# Refining a minibinder against an acidic phospholipase A2-like protein

The target is an acidic phospholipase A2-like protein from *Physella acuta*.

Target sequence: MSFLVYISLACLAMAYAHPSNGGQSDKRDLLQLGILLGTVTGNAALNYNGYGCFCGEGGFGTPVDEVDRCCQVHDDCYDALSVHGCNPKAVTYHYTCSGHNCHCNTHTSSCADRACTCDIDFANCVAAQPYDGRFYHYNHDNC

Starting binder: NYTPEELRLNREFLQFVMDTTDDFFASGPKELEDEFIATVFAANELALKKKFKEGMEKIEKFLAQ

Predicted structure:
């Protein structure tokens, strides 16, 4: 049996949203996060999929640069929500943008608002960093 | 470097994306989810080039088929 059964790849058009359960919520999160990221950074969101050691699917090792560190922090942000029973990939949030400046519409302690905060902070973190094409689809053997 | 009109169209585009995404995942055909996602990302690339109406039209054409 191949552990690369590629369920994560074959079930999704999207490698970033490697699902712990492969469901519709992961695809929705991909769209939700990706549109926000693209809007804030001005860069196509898929350019960050598979970037470095932490952007996209899972992550381990040491971040290769500051974009990758933003992704590591975002992974940790999602993990913290999950520990408290909030699945950030399963919630819909709404945000407002003025150009590249985006904000969550509400800031309660709800799962949706906390997921939005994780994603807004991530997008702002990435937007402040230079993009290095050497780390696109990075070989995780080097992590 | 957005004009007031471009800011308005950007907000309109994002609201349209949020509304159509909510609707599609609530009641749309599951077998078309990957194609819908790809279409929305392509529309967003048009919006990054300030082609907001063209982006919305791309999504509308997908949903009309």
């Amino acid at each position: 049996m191949s552990f690369l059964v590629y369920i994560s790849l074959a079930c999704l058009a999207m490698a970033y949203a490697h699902p712990s359960n492969g469901g519709q919520s992961d695809k929705r999160d991909l769209l939700q996060l990706g549109i926000l990221l693209g809007t804030v950074t001005g860069n196509a969101a898929l350019n960050y999929n598979g970037y470095g050691c932490f952007c996209g699917e899972g992550g381990f090792g040491t971040p290769v640069d500051e974009v990758d560190r933003c992704c590591q922090v975002h992974d940790d942000c999602y993990d913290a929500l999950s520990v408290h029973g909030c699945n950030p990939k399963a919630v819909t949030y709404h945000y407002t943008c003025s150009g590249h400046n985006c904000h969550c519409n509400t800031h309660t302690s709800s799962c949706a608002d906390r997921a939005c905060t994780c994603d807004i902070d991530f997008a702002n973190c990435v937007a402040a960093q230079p993009y290095d094409g050497r780390f696109y689809h990075y070989n995780h053997d080097n992590c | 470097n957005y004009t007031p009109e471009e800011l308005r169209l950007n907000r309109e585009f994002l609201q349209f994306v949020m509304d159509t995404t909510d609707d599609f995942f609530a009641s749309g055909p599951k077998e078309l989810e990957d194609e819908f996602i790809a279409t929305v990302f392509a529309a967003n690339e048009l919006a990054l080039k300030k082609k907001f109406k063209e982006g919305m039209e791309k999504i509308e054409k997908f949903l009309a088929q």

All structures here, and the effects of all substitutions, are computed predictions rather than measurements.

## Round 1: L48F

The starting binder is the first baseline. Its L48, in helix 2, rests against the target's loop residue G42 and becomes phenylalanine.

This is predicted to weaken binding greatly. The ring reaches target G42, N43 and A44, but the binder loses hydrogen bonds from N10 to target G99 and from the F25 backbone to target Q24. Making room for it may shift the whole binder.

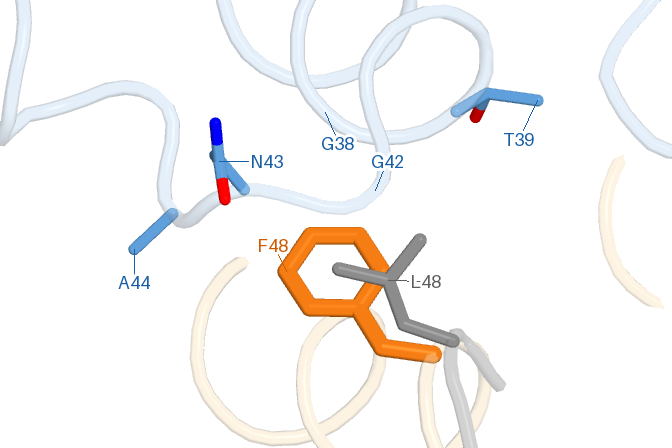
L48F near target G42, N43 and A44, with the old side chain in gray, the new one in orange and target residues in blue. In every panel, a dashed line is a polar contact in that particular model; the discussion ignores those that don't recur across predictions.

## Round 2: N44D

Binder N44, a turn earlier in helix 2, lies against target I35. Aspartate keeps its shape but adds a negative charge.

The variant is far less likely to bind, by the model, which cannot place it reliably. Burying a charge beside a hydrophobic side chain is probably costly.

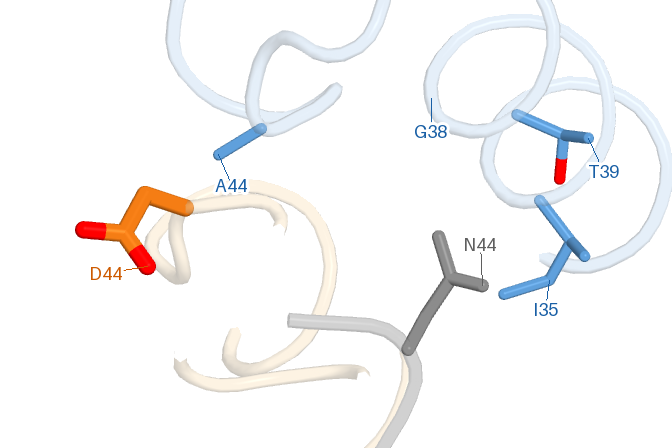
N44D overlaid on the baseline pose, near target I35, G38 and T39.

## Round 3: I37L and N44Y

Binder I37, which touches target K27 and L31, becomes leucine, while N44, beside target I35, becomes tyrosine.

The pair badly underperforms in silico, and no dependable pose emerges. Tyrosine may be too large, or leucine's different branching may fit poorly; the two effects cannot be separated.

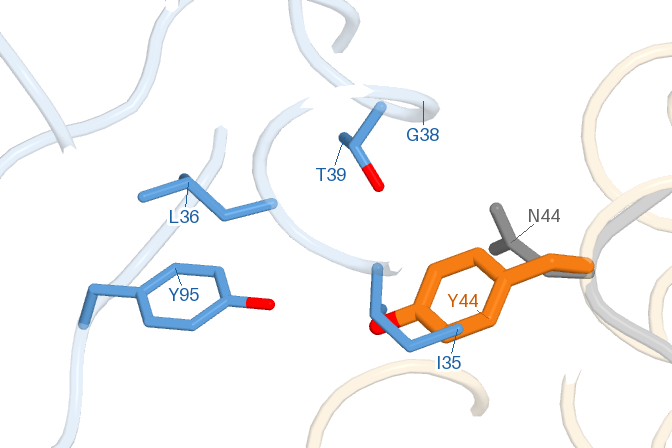
N44Y overlaid on the baseline pose, near target I35, G38, T39 and Y95.

## Round 4: D34L

In helix 2, binder D34 forms a salt bridge with target K27 and touches target A13. Leucine replaces it.

The predicted effect is strongly negative. L34 makes no lasting contact with the target, which suggests that the charge pairing is what makes this position useful.

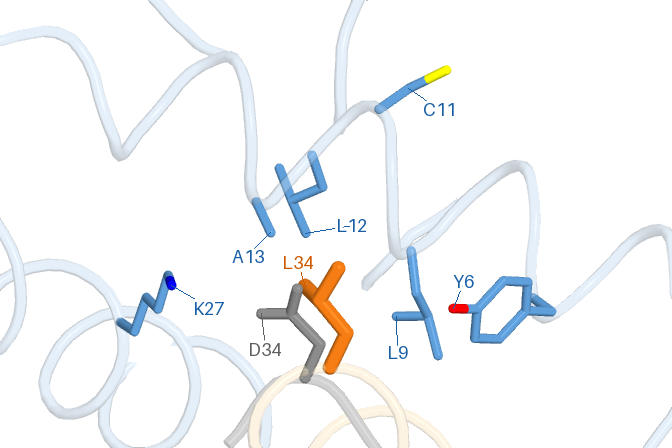
D34L with target L12, A13 and K27.

## Round 5: D34Y

The same aspartate, partner to target K27, now becomes tyrosine.

Predicted binding again falls sharply, this time with no trustworthy pose. Tyrosine can form hydrogen bonds, but like leucine it is uncharged, so the missing salt bridge is the likely common cause.

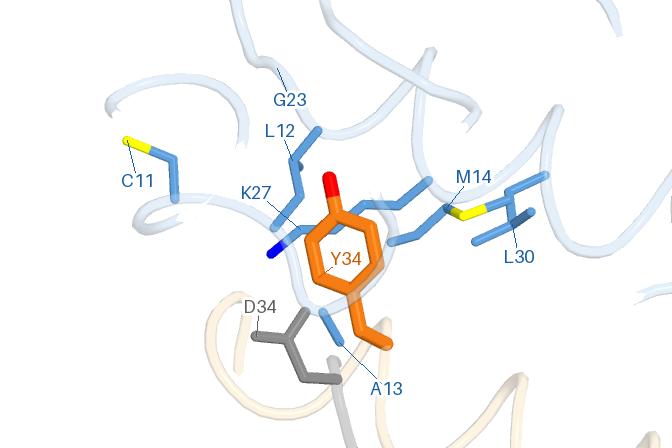
D34Y overlaid on the baseline pose, near target A13, K27 and L30.

## Round 6: F36E

Binder F36, also in helix 2, leans on target L31 and is exchanged for glutamate.

By the model, binding becomes much less likely, and the binder's placement is uncertain. A carboxylate is presumably a poor substitute for a ring covering a nonpolar leucine.

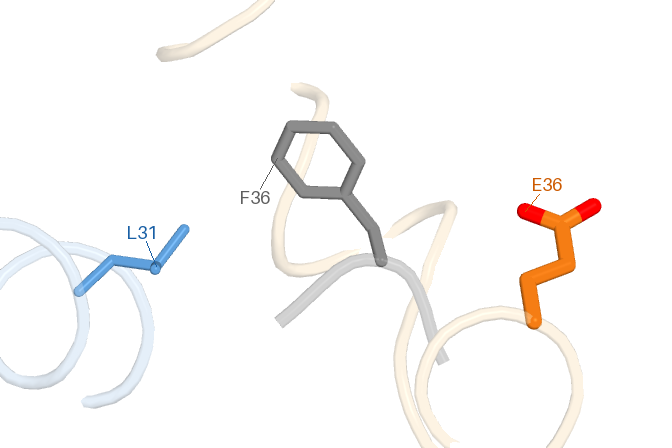
F36E overlaid on the baseline pose, beside target L31.

## Round 7: F25Y and D34A

In helix 1, binder F25 touches target Q24, K27, R28 and L31, and its backbone hydrogen-bonds to that Q24. It becomes tyrosine, while D34, salt-bridged to target K27, becomes alanine.

Together they are predicted to weaken binding severely. Y25 keeps only target Q24 and R28, and A34 has no stable partner. Given rounds 4 and 5, the lost salt bridge could suffice to explain this, though tyrosine may contribute.

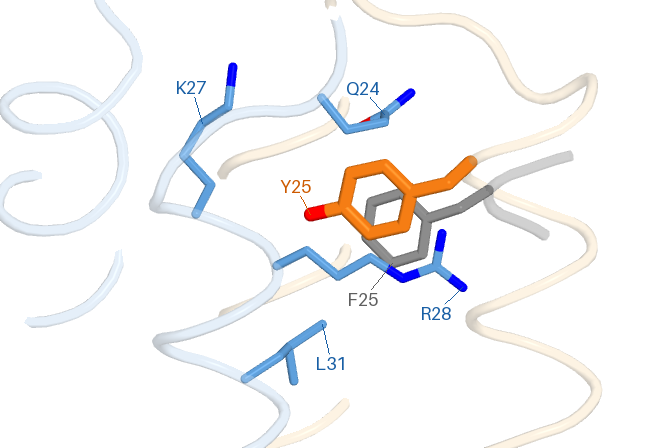
F25Y among target Q24, K27, R28 and L31.

## Round 8: N10I and L48N

Binder N10, in helix 1, hydrogen-bonds to the backbone of target G99 and becomes isoleucine. L48, against target G42, becomes asparagine.

This variant falls far below the baseline in silico and yields no reliable pose. Isoleucine's side chain cannot make the hydrogen bond, and asparagine offers less nonpolar surface than leucine. Either could be responsible.

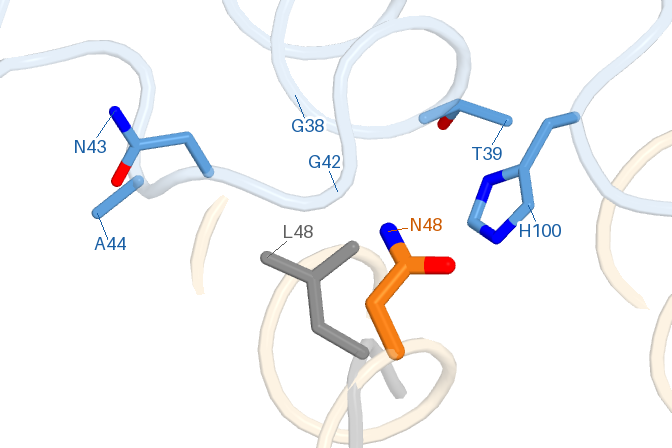
L48N overlaid on the baseline pose, near target G42, N43 and A44.

## Round 9: D22Q

Binder D22, in helix 1, hydrogen-bonds to target H94. Glutamine makes the side chain longer and neutral.

The predicted effect is negative. The binder adopts a different pose, with Q22 lying against target Y95 and hydrogen-bonding to its backbone. The short, charged aspartate may help hold the original arrangement.

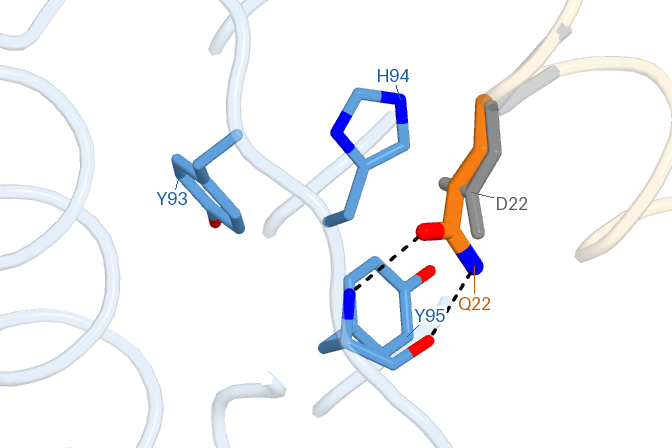
D22Q near target Y93, H94 and Y95, with the old binder overlaid on the new pose.

## Round 10: Y2F and F16L

Y2, in the binder's opening loop, sits against target G99 and H100 and becomes phenylalanine. F16, a helix 1 residue without a consistent target contact, becomes leucine.

The pair outperforms the starting binder in silico, so both substitutions enter the baseline. F2 keeps the same partners, L16 still has none, and binder I37 loses its contact with target L31. These contacts do not explain the gain, and neither substitution can be credited alone.

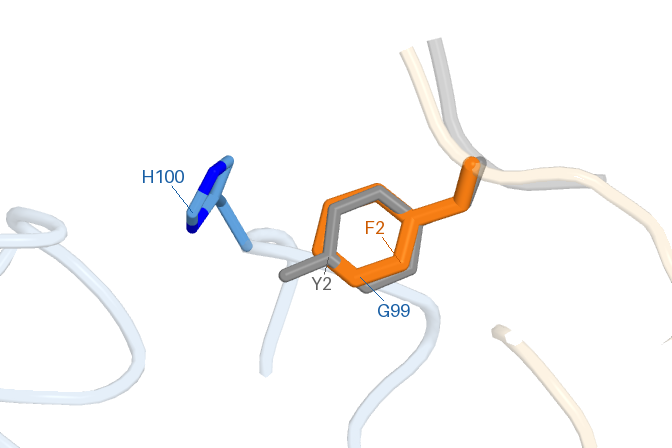
Y2F beside target G99 and H100.

## Round 11: F36W and E45N

Binder F36, on target L31, grows to tryptophan. E45, which in this baseline only grazes target A44, becomes asparagine.

The model finds this variant less likely to bind, and it is set aside. W36 hardly reaches target L31, N45 still just brushes target A44, and binder L48 loses a contact with target N43. The larger ring may fit less well, although the charge lost at position 45 could also matter.

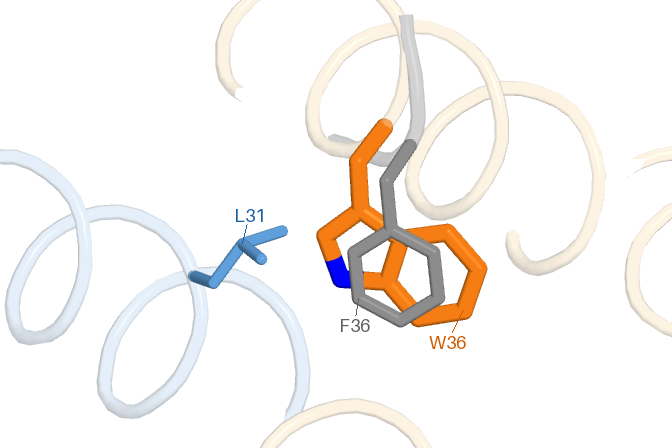
F36W beside target L31.

## Round 12: M18Q

Binder M18, in helix 1, lies against target H94 and Y95, where a loop meets a strand. It becomes glutamine, which is similar in length but polar.

This is predicted to strengthen binding, and Q18 joins the baseline. It retains both contacts and adds a hydrogen bond to the backbone of target Y95, while binder I37 regains target L31. The amide probably helps by satisfying a backbone group without giving up packing.

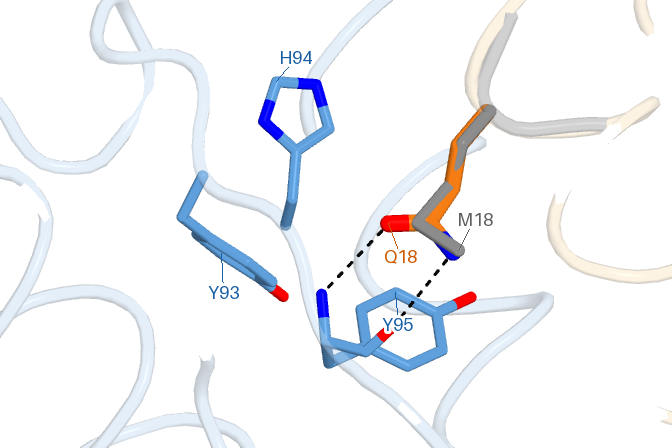
M18Q with target Y93, H94 and Y95.

## Round 13: L48F

Phenylalanine is tried at binder position 48 on the updated baseline, where leucine touches target G42 and N43.

It underperforms in silico, so leucine stays. F48 contacts target G38, N43 and A44 but leaves G42. Losses in two backgrounds suggest that this stretch of the target accommodates leucine better than a rigid ring.

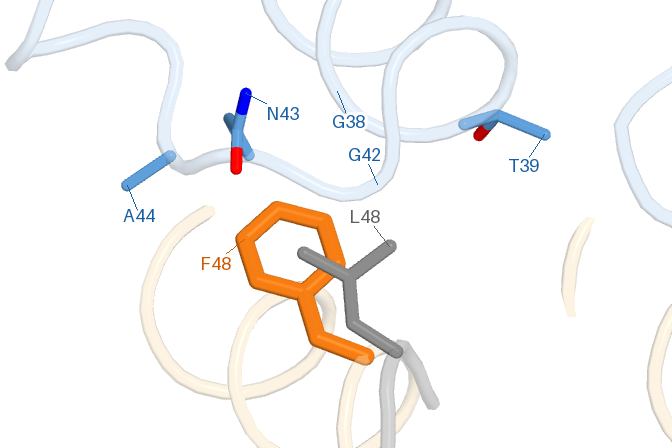
L48F near target G38, G42, N43 and A44.

## Round 14: N44G

Changing binder N44 to glycine removes the side chain that rests on target I35.

Predicted binding is essentially unchanged, and the baseline stands. G44 makes only glancing contact with target I35, while binder L48 picks up target A44. Asparagine seems to contribute little here, or the new contact offsets its loss.

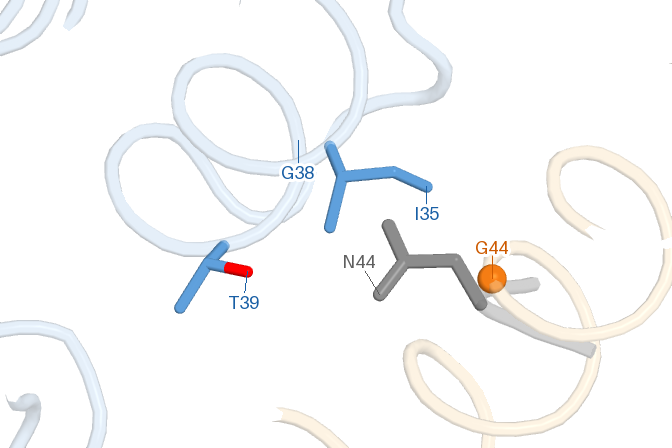
N44G near target I35, G38 and T39.

## Round 15: N44T

Binder N44, still against target I35, next becomes threonine.

The substitution is predicted to weaken binding and is dropped. T44 also touches target I35, so the contacts offer no explanation. Since glycine is tolerated, the trouble may be threonine's branch close to the backbone, which can sit awkwardly in a helix.

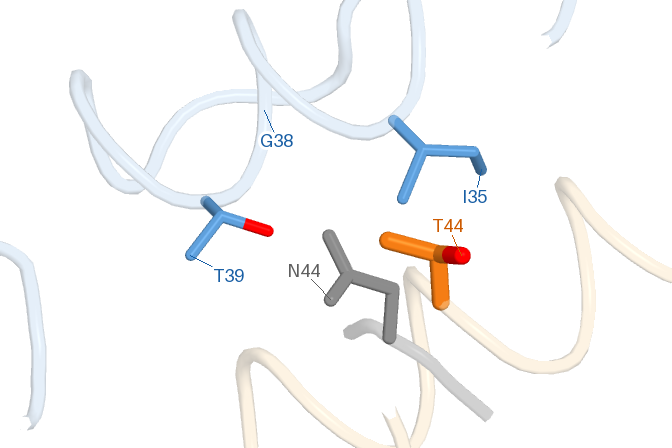
N44T near target I35, G38 and T39.

## Round 16: F25L

Binder F25 now touches target Q24, K27 and R28, with its backbone hydrogen bond to that Q24 intact. Leucine takes its place.

The variant performs about as well as the baseline in silico and is not carried forward. L25 contacts only target R28, so the ring and its additional contacts appear dispensable.

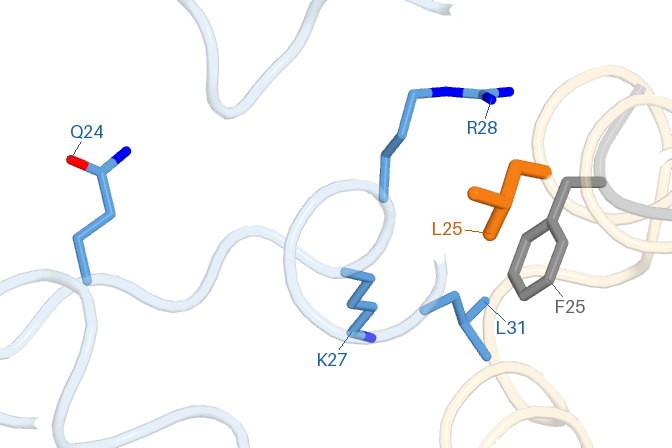
F25L among target Q24, K27, R28 and L31.

## Round 17: N44H

Histidine replaces binder N44, whose one partner is target I35.

The predicted effect is positive, and H44 is kept. It touches target I35 and G38 and hydrogen-bonds to target T39. A compact polar ring seems to reach a partner that asparagine, glycine and threonine miss, without aspartate's negative charge or tyrosine's bulk.

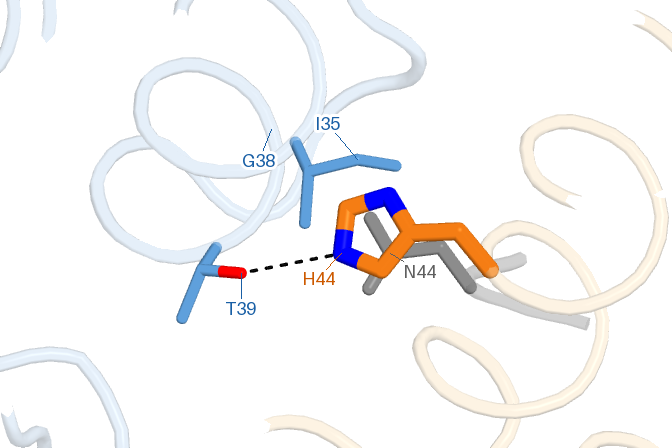
N44H with target I35, G38 and T39.

## The resulting design: Y2F, F16L, M18Q and N44H

The best design carries these four substitutions and is, by the model, far more likely to bind than the starting binder. Its interface is predicted with confidence.

Final binder: NFTPEELRLNREFLQLVQDTTDDFFASGPKELEDEFIATVFAAHELALKKKFKEGMEKIEKFLAQ

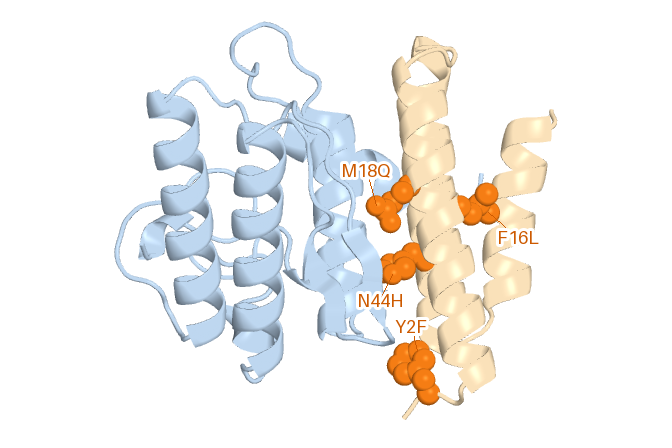
The final complex, with the target in pale blue, the binder in pale orange and the Y2F, F16L, M18Q and N44H side chains as orange spheres.

## What this target wants from a binder

The predictions favor a nonpolar patch over the target helix bearing L31 and I35. Binder F36, I37, V40 and F41 supply it from helix 2, joined by V17 and T21 from helix 1. Beside the patch they favor aspartates: binder D34 pairs with target K27, and D22 pairs with target R28 while hydrogen-bonding to target H94.

Polar side chains are favored where they can reach a specific partner, as binder Q18 does with the backbone of target Y95, and H44 with target T39. Binder N10 likewise bonds to the backbone of target G99, though it is never changed alone. Nearby, binder F2, L7 and L14 cover target C97 through H100. Leucine suits binder position 48, and position 25 accepts phenylalanine or leucine.

The predictions argue against removing the charge at binder position 22 or 34, placing an acid at 36 or 44, and using threonine at 44 or phenylalanine at 48. As that phenylalanine shows, touching more of the target does not by itself improve predicted binding.